# An antibody Fv against UPF0250 protein DKW60_18310

The target, UPF0250 protein DKW60_18310 from Pseudomonadota: MSEEQESLIDFPCDFMIKAMGKTDSDFHQNVVEIGHRHDPKFDVTRIVARESKNGTYTSLSVTVYAESKPHLDKIYQDLFDNEHVLWAL

The starting Fv, numbered sequentially along each chain: VH: EVQLVESGPALVKPTQTLTLTCSFSGFSLSTSDYVVSWIRQPPGKALEWLALIYSSGSPSYITYSSSLKTRLTISKDTSKSQVVLTMTNMDPVDTATYYCARIDESDDIITFEFELWGRGTLVTVSS VL: QPVLTQPPSASGTPGQRVTISCSGSSSVASLKNVSWYQQVPGTAPKLLIYGSSKRPSGVPDRFSGSKSATSASLAISGLQSEDEADYYCAARDSNNPLGTVFGGGTKLTVL

This is the structural model for those sequences.
Amino acid sequence: MSEEQESLIDFPCDFMIKAMGKTDSDFHQNVVEIGHRHDPKFDVTRIVARESKNGTYTSLSVTVYAESKPHLDKIYQDLFDNEHVLWAL
Amino acid sequence: EVQLVESGPALVKPTQTLTLTCSFSGFSLSTSDYVVSWIRQPPGKALEWLALIYSSGSPSYITYSSSLKTRLTISKDTSKSQVVLTMTNMDPVDTATYYCARIDESDDIITFEFELWGRGTLVTVSS
Amino acid sequence: QPVLTQPPSASGTPGQRVTISCSGSSSVASLKNVSWYQQVPGTAPKLLIYGSSKRPSGVPDRFSGSKSATSASLAISGLQSEDEADYYCAARDSNNPLGTVFGGGTKLTVL
Repeated sequence: MSEEQESLIDFPCDFMIKAMGKTDSDFHQNVVEIGHRHDPKFDVTRIVARESKNGTYTSLSVTVYAESKPHLDKIYQDLFDNEHVLWAL
Repeated sequence: EVQLVESGPALVKPTQTLTLTCSFSGFSLSTSDYVVSWIRQPPGKALEWLALIYSSGSPSYITYSSSLKTRLTISKDTSKSQVVLTMTNMDPVDTATYYCARIDESDDIITFEFELWGRGTLVTVSS
Repeated sequence: QPVLTQPPSASGTPGQRVTISCSGSSSVASLKNVSWYQQVPGTAPKLLIYGSSKRPSGVPDRFSGSKSATSASLAISGLQSEDEADYYCAARDSNNPLGTVFGGGTKLTVL
């Protein structure tokens, strides 16, 4: 299969990724670092945080400027490889 | 109540293309984020994940099983609240019950697993 | 290729405790989030455990999950005849973001 397989995304685009981690951890900072790694103009205005009902977990809605499917795949891979990111979607 | 229903042909001849539709009731893809996957199960055998589409409003992230990716296409029609799977070059070994399943993205963010499943549709591939 | 390995069968008598193992290959070395599904013959799978140890609403507390770095376990205490089913573990594919790997399944028989 080629890398040009059909995609429903018109790149480049802003894409929202959801990630989850423990509130009392380096989760938020690690996601910020991943955002900066992949988008030089990334800043904290691209992140919206929400806590779970009891505050144990934090969900981050992270908007990244994705240039291609492989670029977005690398962002997801970095999130999944991070020990403080429990889940990403 | 949100429900998923698979539809498509019960019988397909070898080499034909299978098209399956997952229809949502009680919820709309155009107004909510969704993660939908297709999973199949040959009779008497294990579950096998096929494909996923994550839609957040307009753009969608798609990924496929690595062993089947050259044969699979997943798409959505948000106006009809449908997700569609196409699988080319069907073979008798592809006989299976095909399920669509949704990851529940409720306000509680700690449940990112297939919580909602359709009843499945049996597809038999035979001459 | 990521693989999740389960014993093909397990058995117990009513009231007993049964465990079902799930072990990952090297490409699933970090079992961050393991889920378990119950499938009664003739029905669709049902989510039983998520996040390795958490239960969705409506799942009895006699079902429990645990994990280590490379393995996970489903325990069923107070075994009942209706627990006779196929059980599947699942985890994310470390090489395919958002992809899912299912174990081969375990047929549980209640004697």

All structures and effects described here are computed by a model, and none has been checked by measurement.

## CDR-L3 and CDR-H2

The first candidate carries light-chain Ser94→Ile + Asn95→Lys, and predicted affinity is essentially unchanged. Ser94 in CDR-L3 hydrogen-bonds through its backbone to target Gln77, which isoleucine only grazes. Asn95 hardly reaches Gln77, and lysine finds no lasting partner. The parent sequence stays as it is.

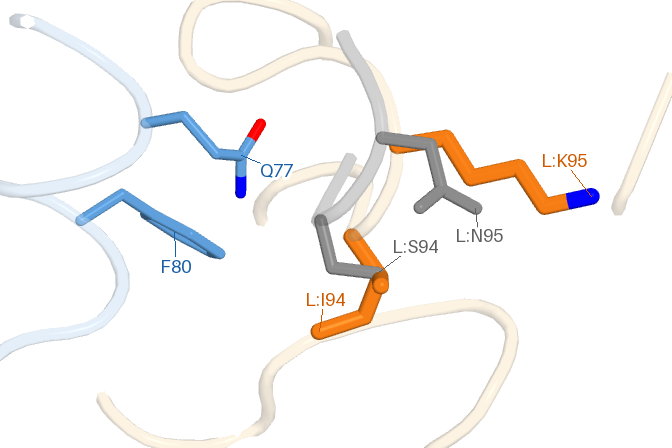
Light-chain Ser94→Ile + Asn95→Lys near target Gln77 and Phe80, with old side chains gray, new ones orange and target residues blue. In every panel, a dashed line is a polar contact in that particular model; the text goes by what most predictions agree on, which may be fewer bonds.

With heavy-chain Ser56→Pro, the Fv is expected to be a stronger binder. Serine at this CDR-H2 position only brushes target Met16, whereas proline rests against both Phe15 and Met16. Its nonpolar ring probably suits this hydrophobic stretch of strand and may also stiffen the loop. Pro56 joins the parent sequence.

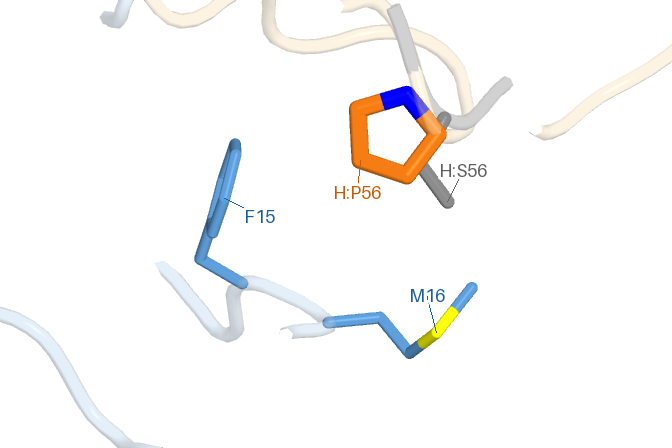
Heavy-chain Ser56→Pro beside target Phe15 and Met16.

Light-chain Asp93→Asn leaves predicted affinity about level. The aspartate in CDR-L3 makes only glancing contact with target Phe80, and asparagine makes none that persists, so this charge seems to matter little. The replacement is not kept.

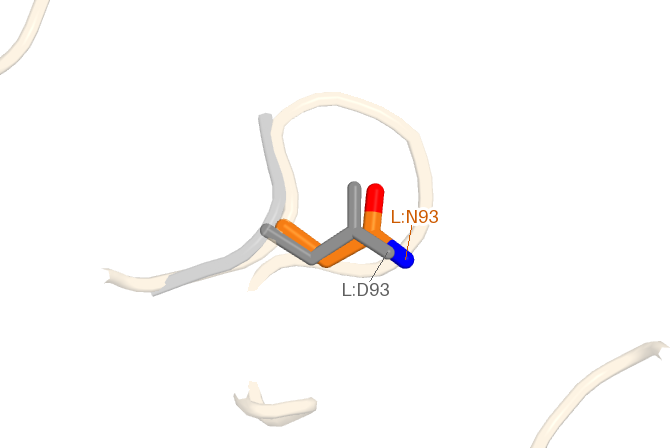
Light-chain Asp93→Asn, with no target residue close enough to be drawn.

Next comes heavy-chain Tyr54→Asn, and predicted affinity falls. This CDR-H2 tyrosine lies against target Phe15 and Leu89 and hydrogen-bonds to the Met16 backbone. Asparagine trades all that for a hydrogen bond to target Tyr76. Heavy-chain Pro56 also leaves Met16, and heavy-chain Asp33 loses its salt bridge to target Lys18. New contacts elsewhere apparently fail to compensate, and Tyr54 stays.

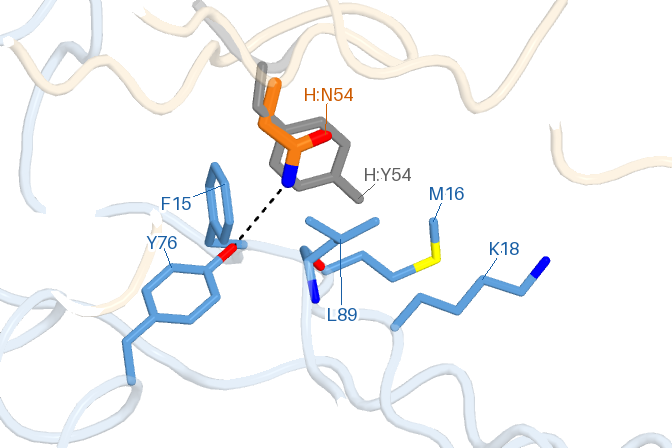
Heavy-chain Tyr54→Asn among target Phe15, Met16, Lys18, Tyr76 and Leu89.

## The target's strands, from Phe15 to Leu89

Heavy-chain Asp33→Glu + light-chain Arg92→His is expected to be a much weaker binder. In the parent sequence, Asp33 in CDR-H1 pairs with target Lys18, while Arg92 in CDR-L3 touches target Phe80 and Trp87 and hydrogen-bonds to the Ala88 backbone. The candidate cannot be placed reliably on the target, so its contacts offer no explanation. Both replacements are dropped.

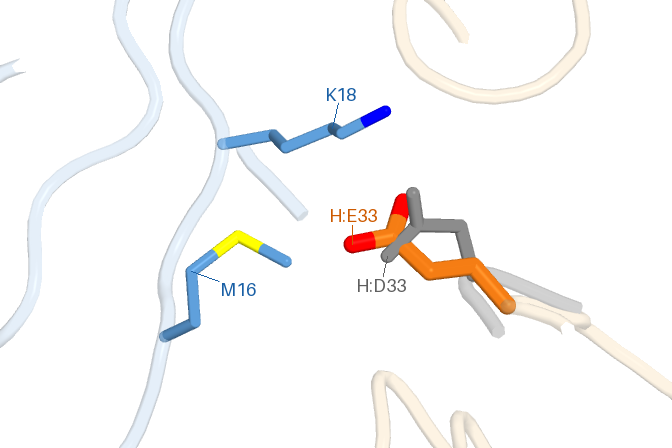
Heavy-chain Asp33→Glu near target Met16 and Lys18, with the candidate laid onto the parent sequence's pose.

For heavy-chain Thr111→Tyr + light-chain Asn33→Gln, predicted affinity rises. Thr111 in CDR-H3 has no stable contact, and tyrosine just reaches target Trp87. In CDR-L1, Asn33 hydrogen-bonds to the backbone of target Leu86, whereas glutamine leans against that residue. Light-chain Lys32 also settles against target Phe80. Fuller coverage of this hydrophobic patch may explain the gain, though neither replacement can be credited alone. Both enter the parent sequence.

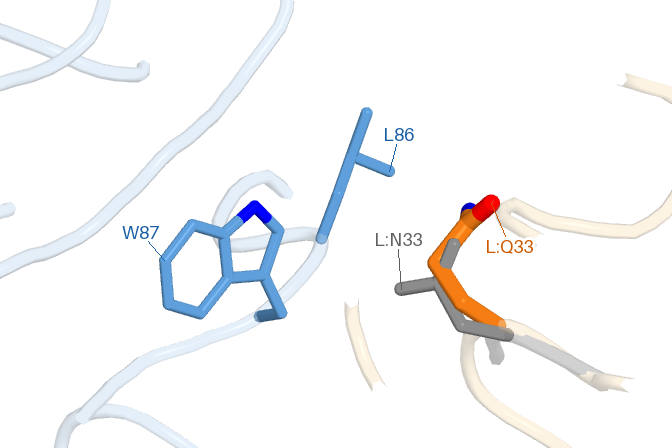
Light-chain Asn33→Gln beside target Leu86 and Trp87.

Heavy-chain Tyr54→Phe makes predicted affinity fall sharply. The ring still meets target Phe15 and Leu89, but without the hydroxyl the hydrogen bond to the Met16 backbone is gone. Heavy-chain Pro56 and Pro59 also lose hold of target Met16 and Cys13, respectively. The hydroxyl may therefore help position the whole CDR-H2 loop, and tyrosine is retained.

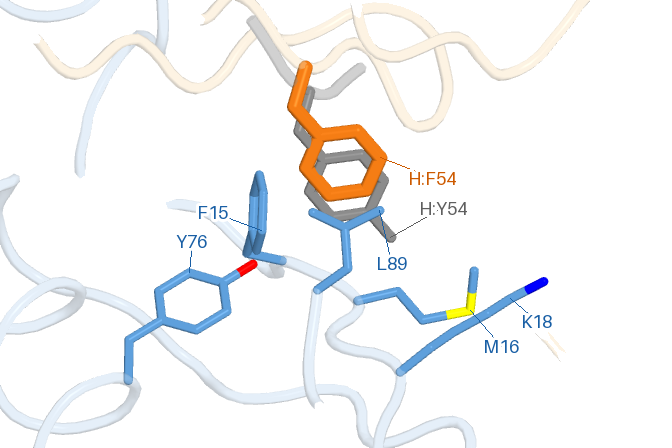
Heavy-chain Tyr54→Phe with target Phe15, Met16, Lys18, Tyr76 and Leu89.

## The Lys69–Phe80 helix and neighboring strands

With heavy-chain Tyr61→Leu, the candidate is expected to be a far weaker binder. Tyr61 in CDR-H2 nestles between target Phe15 and the helix residues Lys69, Leu72, Asp73 and Tyr76, hydrogen-bonding to Asp73. Leucine keeps most of these neighbors and adds target Ile9, but loses Asp73. The backbone hydrogen bond from heavy-chain Ile62 to Lys69 goes too. The site seems to need a polar tip as well as bulk, so Tyr61 stays.

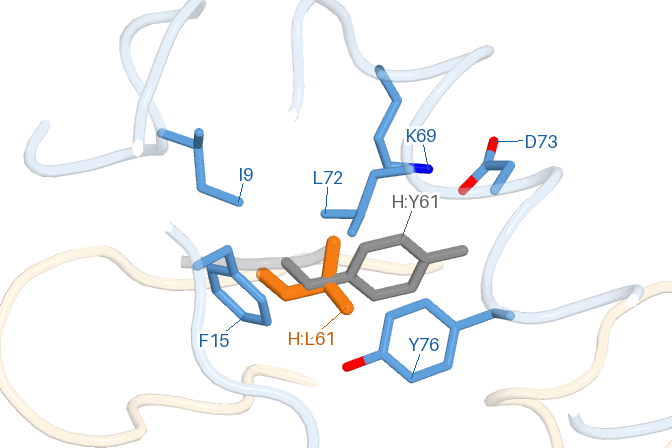
Heavy-chain Tyr61→Leu among target Ile9, Phe15, Lys69, Leu72, Asp73 and Tyr76.

The pair heavy-chain Ile110→Leu + light-chain Arg92→Pro brings a large fall in predicted affinity. Position 110 in CDR-H3 moves from target Met20 to Lys18 and Leu89. Proline at 92 touches target Trp87 but gives up arginine's Phe80 contact and hydrogen bond to the Ala88 backbone, which it has no donor to make. Light-chain Lys32 leaves Phe80 as well. Either replacement could be responsible, and neither is kept.

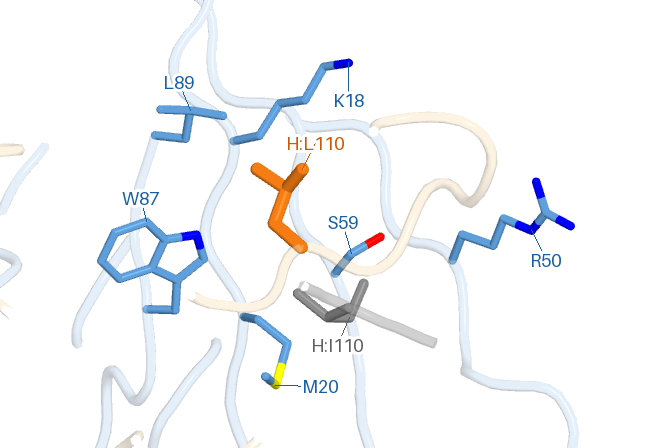
Heavy-chain Ile110→Leu near target Lys18, Met20, Arg50, Ser59, Trp87 and Leu89.

Heavy-chain Tyr54→Ala + light-chain Ser94→Leu is expected to be a much weaker binder. Alanine retains only target Leu89, losing Phe15 and the Met16 hydrogen bond. Leucine merely skims target Gln77, where serine has a backbone hydrogen bond along with a contact to Phe80. The Fv shifts, heavy-chain Pro56 loses Phe15 and Met16, and heavy-chain Asp107 gains a salt bridge to target Arg50. The earlier single replacements make Tyr54 the likelier cause. The parent sequence stands.

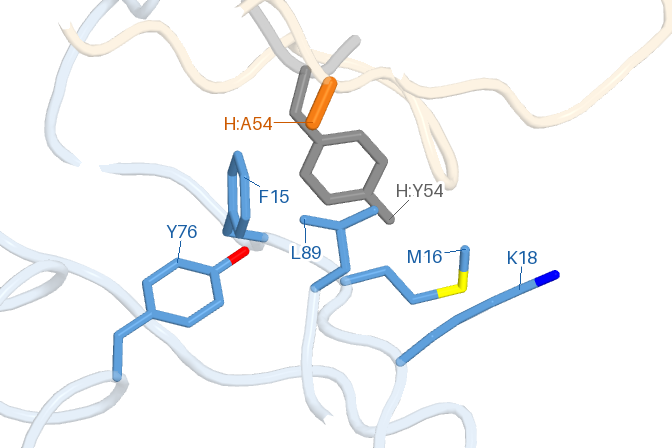
Heavy-chain Tyr54→Ala with target Phe15, Met16, Lys18, Tyr76 and Leu89.

## CDR-H3 and the target's Ser52–Lys53 loop

When heavy-chain Asp108→Glu + Tyr111→Asn is introduced, predicted affinity falls. Asp108 fits against target Ser52 and Lys53 and hydrogen-bonds to the Lys53 backbone, while the longer glutamate makes only faint contact with Lys53. Asparagine at 111 gives up tyrosine's light touch on target Trp87. Both losses may contribute, and the pair is set aside.

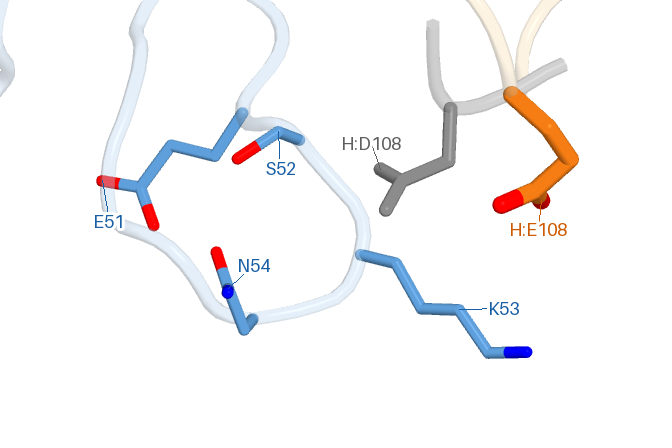
Heavy-chain Asp108→Glu beside target Glu51, Ser52, Lys53 and Asn54.

For heavy-chain Asp108→Glu + light-chain Ser94→Asn, predicted affinity falls steeply. Glutamate again gives up aspartate's hold on the loop, this time hydrogen-bonding through its backbone to target Arg50. Asn94 preserves the bond to target Gln77 but loses Phe80, which light-chain Lys32 also leaves and light-chain Leu98 picks up. Aspartate's shorter reach may suit the loop better, although glutamate is never tested alone. Neither replacement is adopted.

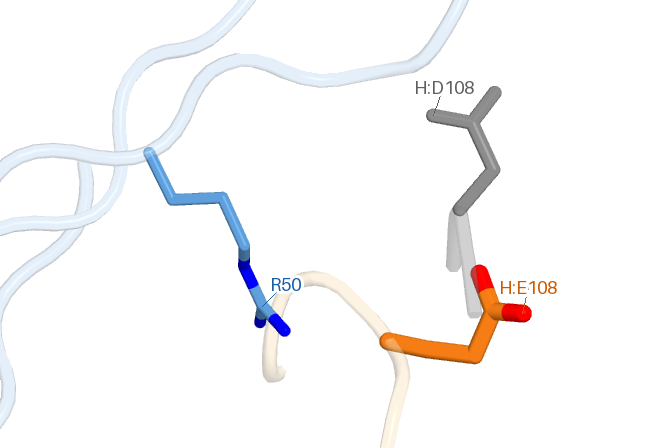
Heavy-chain Asp108→Glu near target Arg50, with the parent sequence's structure laid onto the new pose.

## The target's Leu8–Lys18 stretch

Heavy-chain Asp33→Glu + Pro59→Leu is expected to be a stronger binder. Glu33 loses the salt bridge to target Lys18 and has no regular partner. Leucine in CDR-H2 keeps proline's contacts with target Cys13 and Phe15 and extends to Ile9. The added hydrophobic contact is a plausible source of the gain, though it is not isolated. Glu33 is tolerated here, which casts suspicion on light-chain Arg92→His in the earlier pairing. Both replacements pass into the parent sequence.

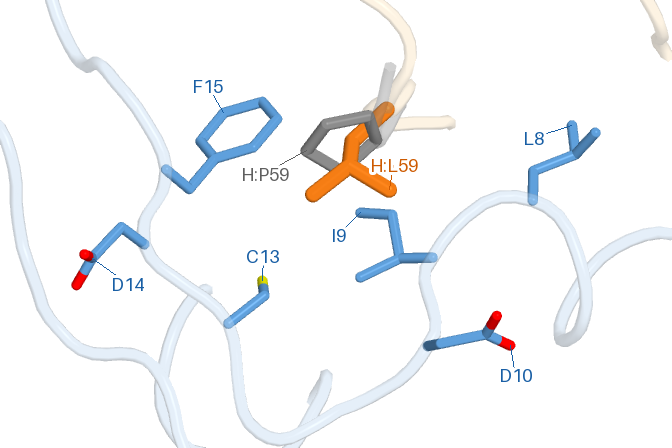
Heavy-chain Pro59→Leu along target Leu8, Ile9, Cys13 and Phe15.

With heavy-chain Glu105→Arg + light-chain Leu98→Glu, predicted affinity drops a long way. Glu105 in CDR-H3 forms a salt bridge with target Arg50. Arginine instead lies against target Lys18 and Leu89 and hydrogen-bonds to the backbones of Met16 and Leu89, while heavy-chain Tyr54 loses both of the latter residues. Glu98 in CDR-L3 keeps leucine's neighbors, target Tyr76 and Leu89, but puts a charge in largely nonpolar surroundings. Any of these changes could be costly, and the pair is discarded.

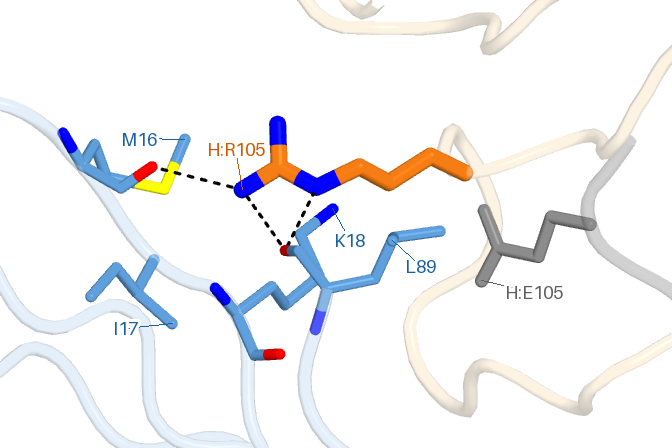
Heavy-chain Glu105→Arg near target Met16, Ile17, Lys18 and Leu89, with the parent sequence's structure laid onto the new pose.

Heavy-chain Tyr61→Leu, now alongside Leu59, is expected to be a far weaker binder. Leucine again reaches target Ile9 and forfeits the Asp73 hydrogen bond, this time losing Leu72 too. The repeated result supports a need for tyrosine's length and hydroxyl at the helix, and Tyr61 remains.

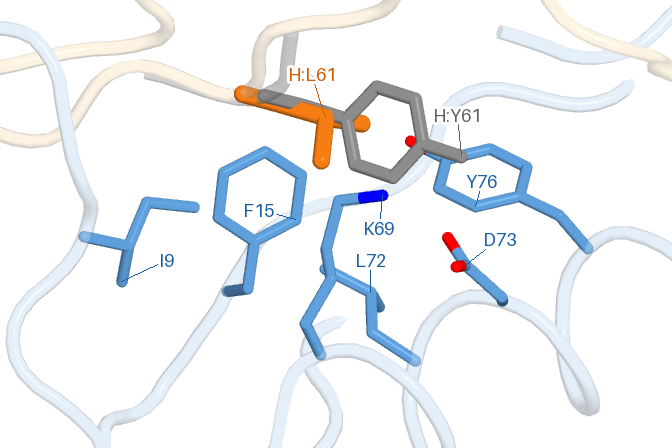
Heavy-chain Tyr61→Leu with target Ile9, Phe15, Lys69, Leu72, Asp73 and Tyr76.

Heavy-chain Tyr54→Leu + Ser60→Asp lowers predicted affinity. Leucine holds target Leu89 but loses Phe15 and the Met16 hydrogen bond. In the same loop, Ser60 rests on target Leu8, whereas aspartate only brushes Ser7 and Ile9. The salt bridge between heavy-chain Glu105 and target Arg50 also breaks. Every Tyr54 replacement lacks the Met16 bond, a likely common cause, though the contacts do not explain why the penalties differ. The parent sequence is unchanged.

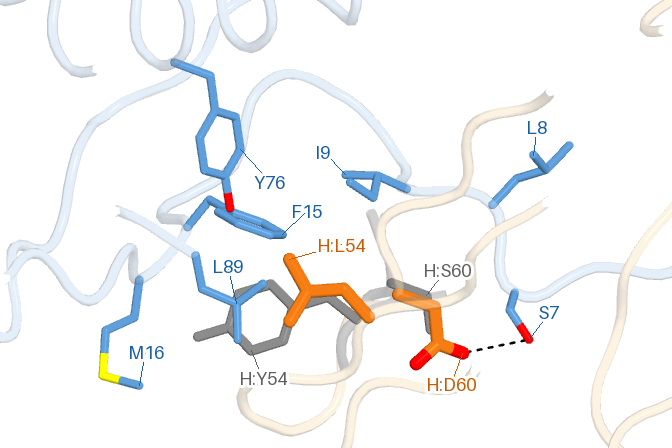
Heavy-chain Tyr54→Leu + Ser60→Asp among target Ser7, Leu8, Ile9, Phe15, Met16 and Leu89.

## What this target wants from a binder

The best design combines heavy-chain Asp33→Glu + Ser56→Pro + Pro59→Leu + Thr111→Tyr with light-chain Asn33→Gln. It has a confidently modelled interface and is expected to be a much stronger binder than the starting Fv.

Its sequence: VH: EVQLVESGPALVKPTQTLTLTCSFSGFSLSTSEYVVSWIRQPPGKALEWLALIYSPGSLSYITYSSSLKTRLTISKDTSKSQVVLTMTNMDPVDTATYYCARIDESDDIIYFEFELWGRGTLVTVSS VL: QPVLTQPPSASGTPGQRVTISCSGSSSVASLKQVSWYQQVPGTAPKLLIYGSSKRPSGVPDRFSGSKSATSASLAISGLQSEDEADYYCAARDSNNPLGTVFGGGTKLTVL

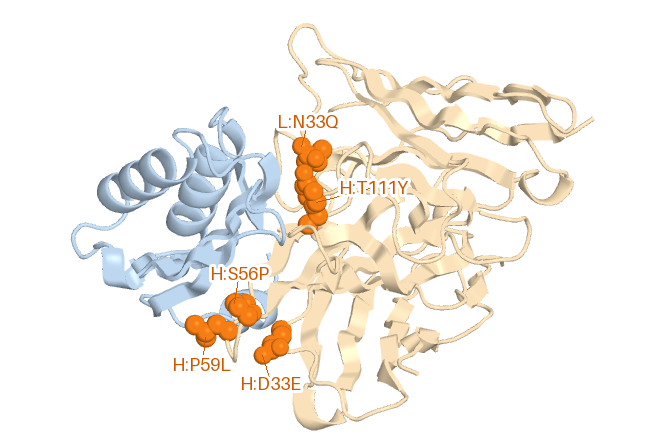
The whole final complex, with the target pale blue, the binder pale orange and side chains that differ from the start as orange spheres.

The predictions most clearly favor tyrosines at heavy-chain 54 and 61, each combining ring contact with a hydrogen bond, to the target's Met16 backbone and Asp73 respectively. Around them, nonpolar side chains suit the target's Ile9, Cys13, Phe15 and Met16: proline at heavy-chain 56 and, less certainly, leucine at 59.

On evidence from paired replacements, the predictions also favor large hydrophobic side chains over target Met20, Tyr76, Trp87 and Leu89, such as heavy-chain Tyr111 and light-chain Leu98. Light-chain Arg92 appears worth keeping for its bond to the target's Ala88 backbone, as do the acidic heavy-chain Glu105 and Asp108 facing target Arg50 and Lys53. The salt bridge from heavy-chain 33 to target Lys18 seems dispensable, and the changes tried at light-chain 93 and 95 bring no predicted gain.

Above all, the predictions argue against replacing either key tyrosine with a purely hydrophobic residue. More tentatively, they discourage lengthening heavy-chain Asp108, reversing the charge at heavy-chain 105, or placing an acid against the target's nonpolar patches.